# Designing a minibinder against a YbgC/FadM thioesterase

How do you grip a surface made largely of loops and crowded with arginine and lysine? These side chains are long and flexible, and water solvates their charged tips well. A binder can offer them a carboxylate, a neutral hydrogen-bond partner or a nonpolar surface for their carbon stems, but any polar group it buries has to be compensated for the water it loses.

Our target is a YbgC/FadM family acyl-CoA thioesterase from a Rhodobiaceae bacterium, and our binder has 87 residues. All the structures and outcomes here are a model's predictions, and none is a laboratory measurement.

Here is the target: MSAAWPDLAGRIGEDGVHRLGVRVYYEDTDFSGVVYHASFLRFMERGRSDFMRWTGIDHNDLMDADGGLAFAVRKMTIDFIGSAGIDDVLSIETWMGDMRGASMLVKQRVLLDGRPIMIADVKVALVTRSGKPRRMPLWLRKIFAPHAPEGADVDGPE

And here is the starting binder: GHEEENYAVDLLLKKLGDGKFTLEVEIINAGGVVVFEQRGLEFSEEESDEMVDSLLAEMDEFSEEEKEELKEIIKDELRLRFENPKL

In the starting model, the binder's first strand lies along the target loop around R100 and G101. Its second helix faces target R135 and R141. A script chooses the edits, and we compare each mutant with the running best.

## Around the target's R135 and L138

We begin with I73D, in the binder's second helix, and predicted affinity increases. The isoleucine packs against target R135, whereas the aspartate forms a salt bridge with it. Elsewhere, binder K14 stops packing against target A152. We can infer that this arginine is better served by a polar partner than by hydrocarbon alone. This mutant becomes the running best.

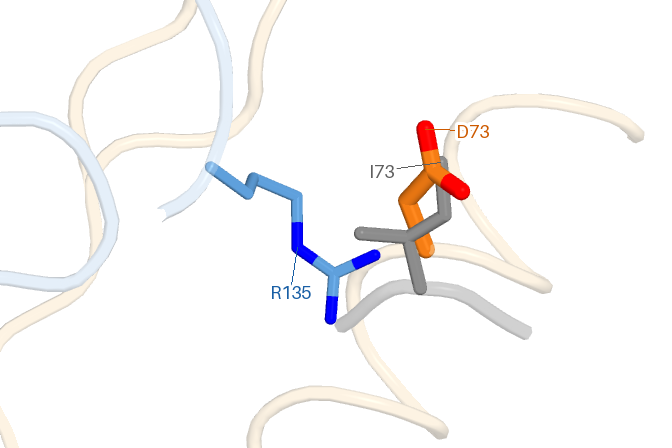
The I73D edit beside target R135, with the old side chain in gray, the new one in orange and target residues in blue. Throughout, dashed lines are the polar contacts of just the one model drawn; the text counts only contacts that most of the models share.

Now take H2Y together with D73Q. The pair is computed to be favorable. In the binder's N-terminal loop, the histidine has no persistent partner, while the tyrosine lies against target R134 and R135. Glutamine 73 gives up the salt bridge but both hydrogen-bonds to R135 and packs against it, and binder E5 gains a salt bridge to that arginine. Aromatic rings often sit well against arginine, though we cannot divide the credit between the edits. Both are carried forward.

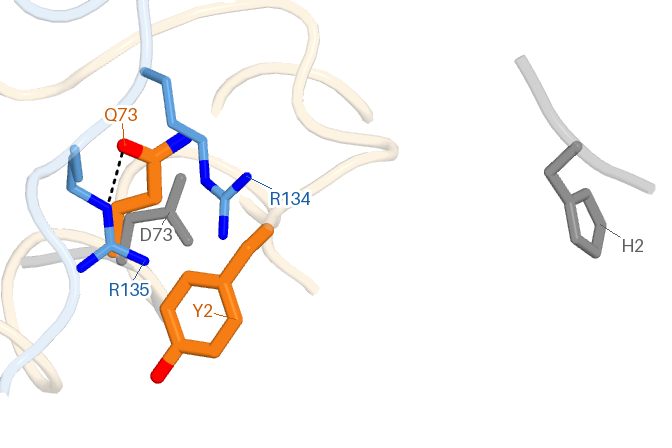
H2Y and D73Q, shown with target R134 and R135.

With L80K, predicted affinity decreases sharply. Leucine 80, in the second helix, rests against target L138, and with lysine there the model cannot place the binder reliably. A likely reason is that we have put a charge against a nonpolar side chain, in an already positive neighborhood. We keep the leucine.

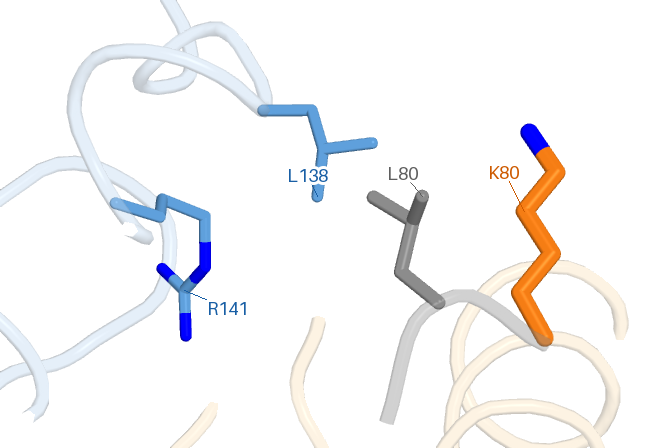
L80K near target L138 and R141.

Combining L12Y with L80D is computed to be strongly unfavorable. In the running best, binder L12 on the first strand packs against target D98 and R100, and L80 meets target L138. The mutant has no trustworthy bound arrangement to inspect. Charges of both signs at position 80 have now accompanied large losses, which suggests a need for a nonpolar residue, although the tyrosine may contribute here.

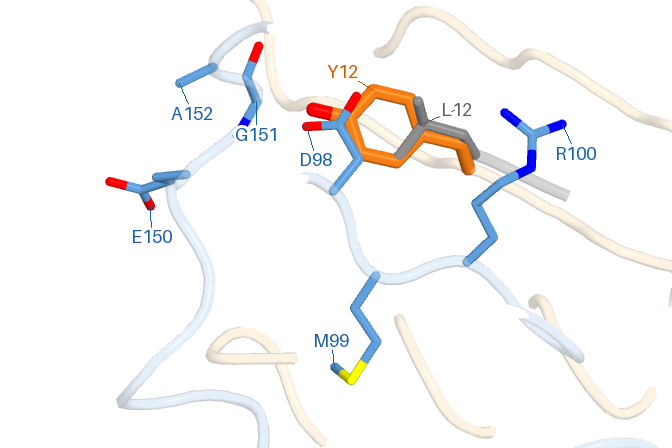
L12Y with target D98, M99, R100 and E150 to A152.

## The binder's N-terminal loop and first strand

Next comes Y2R with K15Y, and predicted affinity decreases. The tyrosine's packing against target R134 and R135 disappears, and arginine 2 finds no lasting partner, perhaps because like charges repel. Binder E5 also loses its salt bridge to R135 and its backbone hydrogen bond to target K132. On the first strand, K15 only grazes target A152, and its replacement makes no stable contact. The running best stands.

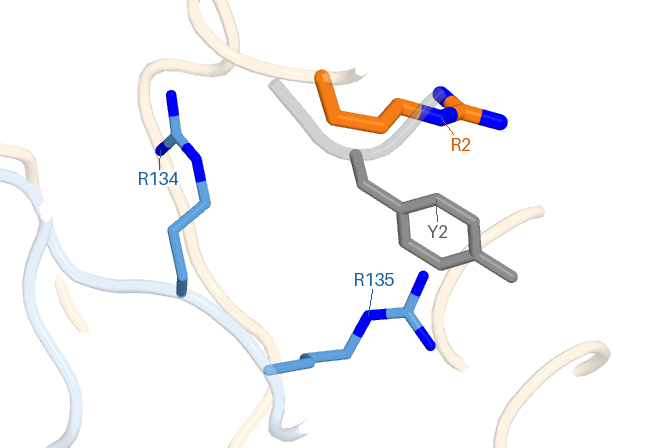
Y2R alongside target R134 and R135.

The small edit V9A is computed to be unfavorable. Valine 9, on the first strand, just brushes target G101, A102 and R135, and alanine keeps only the light touch on R135. Meanwhile binder Y2 slips off R135, and E5 loses its backbone bond to target K132. Valine favors strands more than alanine does, so it may help hold this segment in position.

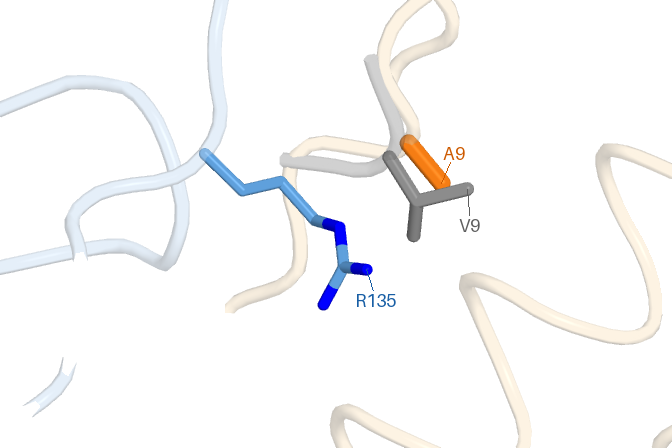
V9A next to target R135.

What about Y2W with V9F? Predicted affinity decreases steeply. Tryptophan does not reproduce the tyrosine's packing on target R134 and R135, and phenylalanine makes only glancing contact with target A102. Binder E5 again lets go of target K132 and R135. Either larger side chain could be disturbing the fit, so we retain Y2 and V9.

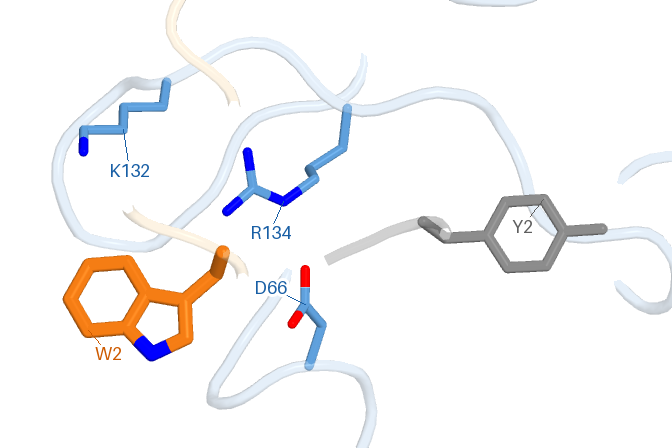
Y2W with target D66, K132 and R134, the old binder superimposed on the new pose.

The combination of D10E, E24K and R81A is computed to be highly unfavorable, and it leaves no dependable model of the complex. Look at what binder D10 does in the running best. It forms a salt bridge with target R100, packs against R100 and A102, and hydrogen-bonds to the backbone of G101, A102 and S103 and to the S103 side chain. Glutamate's extra carbon could put that network out of register.

On the second strand, E24K turns another salt-bridge partner of R100 into a like charge. R81A, in the second helix, removes a positive charge near target R141, which ought to help, but we cannot separate its effect from the others.

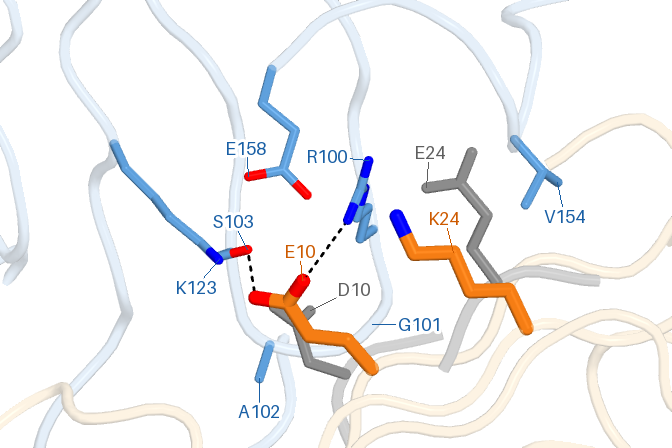
D10E and E24K among target R100 to S103, K123, V154 and E158.

## Near the target's D98 and K132

When we pair K14L with A30W, predicted affinity decreases. Binder K14, on the first strand, lightly touches target D98 and A152, and leucine packs against A152. Alanine 30, in a loop, skims target G131, K132 and P133, while tryptophan lies against S130, G131 and K132. Despite that added packing, binder Y2 loses target R135, and E5 loses both K132 and R135. The new bulk may be displacing the N-terminal loop, and we carry neither edit forward.

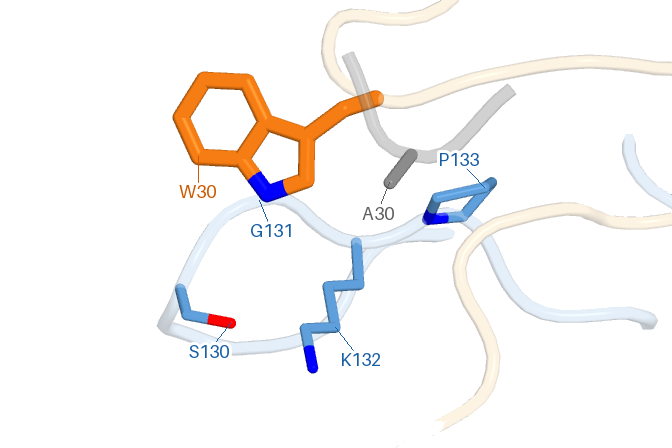
A30W with target S130, G131, K132 and P133.

K14H leaves predicted affinity essentially unchanged. The histidine keeps a faint contact with target A152 and drops the one with D98, while binder L87 picks up packing against target K142. The lysine apparently contributes little in this background, but it stays in the running best.

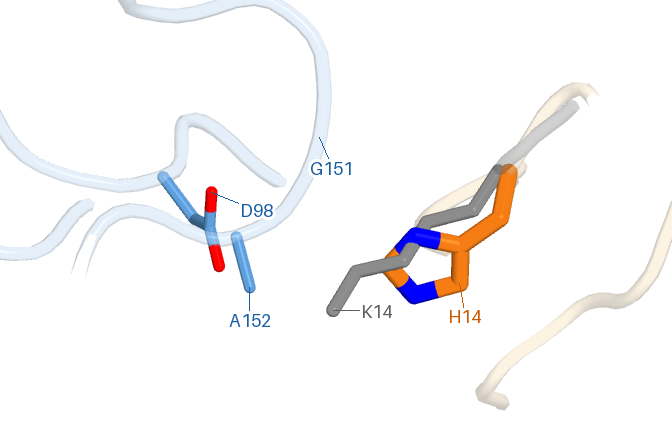
K14H near target D98, G151 and A152.

Now consider E4D, A30E and L80I, which together are computed to be favorable. Glutamate 30 replaces the alanine's light contacts with packing and a salt bridge to target K132. That suits a lysine, with its carbon stem and charged tip. Binder position 4 has no regular partner before or after. Isoleucine 80 stays nonpolar, although it only brushes target L138 and R141, and binder L87 gains contact with target K142. The salt bridge is a plausible source of the gain, but no mutant isolates it. All three edits enter the running best.

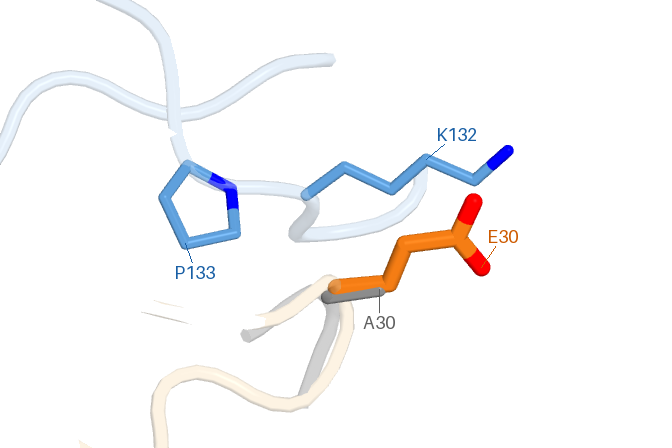
A30E beside target K132 and P133.

## The second helix and its surroundings

With D76I, we see a large decrease in predicted affinity. Aspartate 76, in the binder's second helix, forms a salt bridge with target R135, and isoleucine hardly reaches that residue. Binder L87 gains packing on target L138, evidently without making up the loss. As at position 73, R135 seems to prefer a polar neighbor to isoleucine. We keep the aspartate.

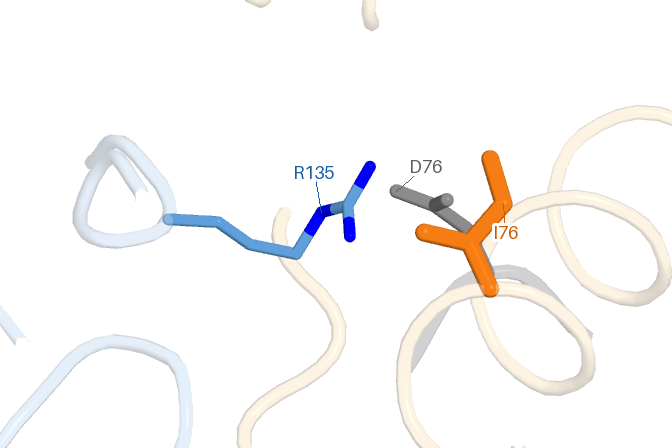
D76I facing target R135.

For L70I, predicted affinity stays about level. This position is on the same helix, but neither isomer makes sustained contact with the target. A conservative edit away from the interface has little to alter, and the leucine remains.

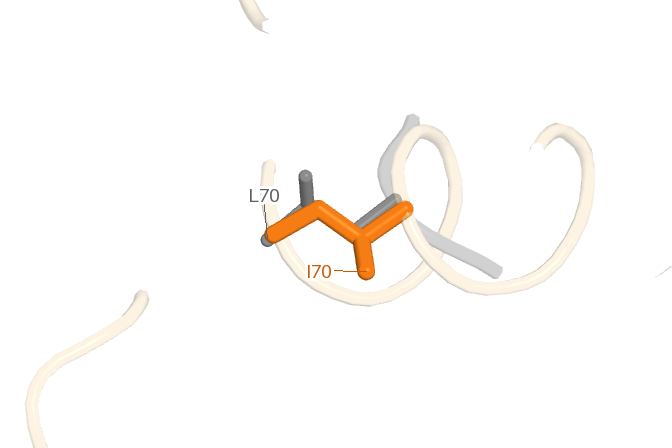
L70I, with no target residue close enough to be drawn.

## Along the target's P133 to K142

A8P with E24D is computed to be unfavorable. Binder A8, on the first strand, packs against target P133, and proline extends that contact to R134. However, proline also restricts the backbone and lacks an amide hydrogen, which is often costly in a strand. The shorter aspartate at position 24 loses the salt bridge to target R100. Either edit could account for the result, and neither is kept.

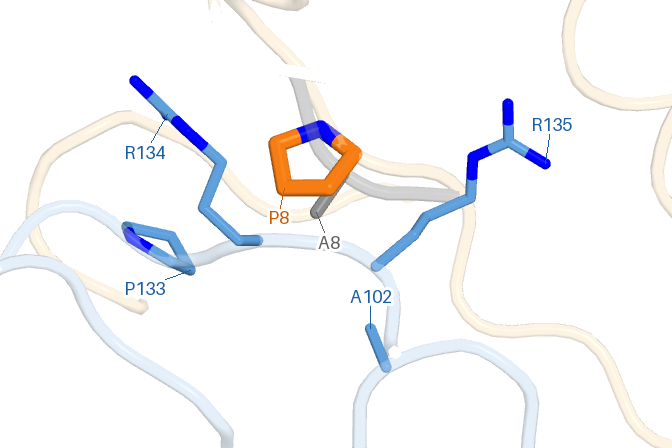
A8P with target A102, P133, R134 and R135.

Put E5P, A8E and L12F together, and predicted affinity decreases greatly. Glutamate 8 packs along target P133 to R135, forms a salt bridge with R135 and hydrogen-bonds to its backbone. Phenylalanine 12 keeps the leucine's contacts with target D98 and R100. But proline 5 gives up its predecessor's salt bridge to R135, binder Y2 loses its packing there, and Q73 loses its hydrogen bond. Binder K14 also loses a salt bridge to target D98. One reading is that the new glutamate engages R135 at the expense of its existing partners. The running best is unchanged.

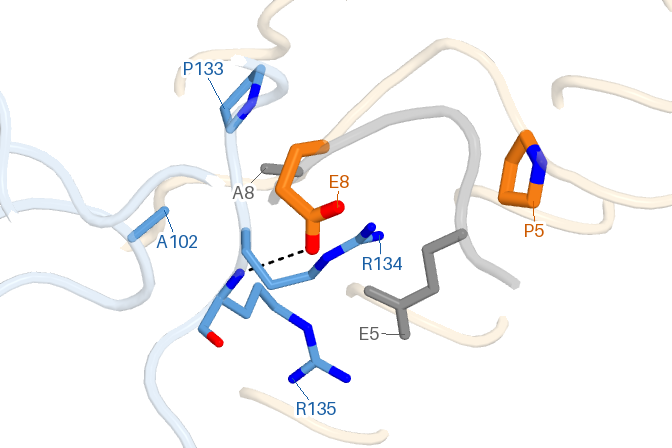
A8E and E5P around target A102, P133, R134 and R135.

N84P, in the binder's C-terminal loop, is computed to be unfavorable. The asparagine lightly touches target L138 and K142, whereas proline just reaches target D155. Binder I80 now packs on L138, but L87 comes away from target R141. Proline may be redirecting the tail, though these small shifts do not settle the cause.

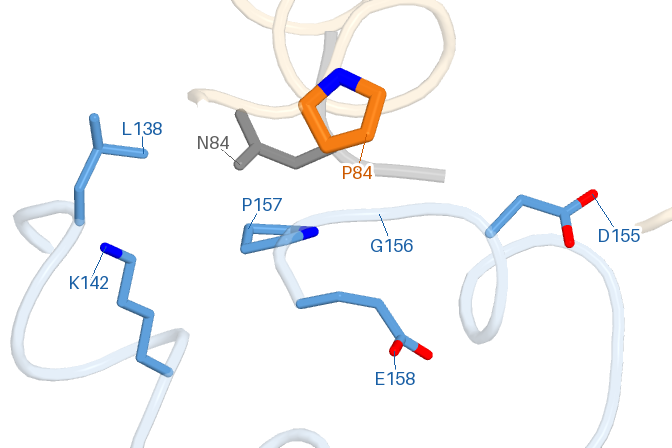
N84P with target L138, K142 and D155 to E158.

## What this target asks of a binder

The overall best is the mutant that brought in E4D, A30E and L80I. It also carries H2Y and, by way of aspartate, I73Q. Its predicted affinity is far higher than that of the starting design, and the model places its interface with confidence.

Here is its sequence: GYEDENYAVDLLLKKLGDGKFTLEVEIINEGGVVVFEQRGLEFSEEESDEMVDSLLAEMDEFSEEEKEELKEQIKDELRIRFENPKL

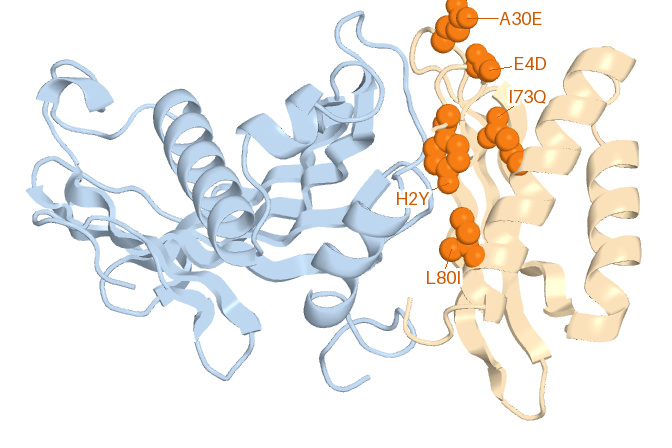
The final complex, with the target in pale blue, the binder in pale orange and the side chains that differ from the start as orange spheres.

The predictions favor surrounding target R135 with complementary partners from the binder: acids at positions 5, 76 and 77, a polar side chain such as glutamine at 73, and tyrosine at 2. At the target loop from R100 to S103, they favor keeping aspartate 10, glutamate 24 and the backbone hydrogen bond from binder L11 to target G101. The best design also pairs binder E30 with target K132 and binder E26 with target K123, although these side chains are never tested alone.

Among nonpolar binder residues, the predictions favor valine at 9 and leucine or isoleucine at 80, near target L138. They argue against a charge at 80, isoleucine at 76 and proline at 84. More tentatively, since the edits come in groups, they disfavor arginine or tryptophan at 2, tryptophan at 30, proline at 5 or 8, and changes to the acids at 10 and 24. Above all, they favor new contacts that leave the existing partners of target R135 and R100 in place.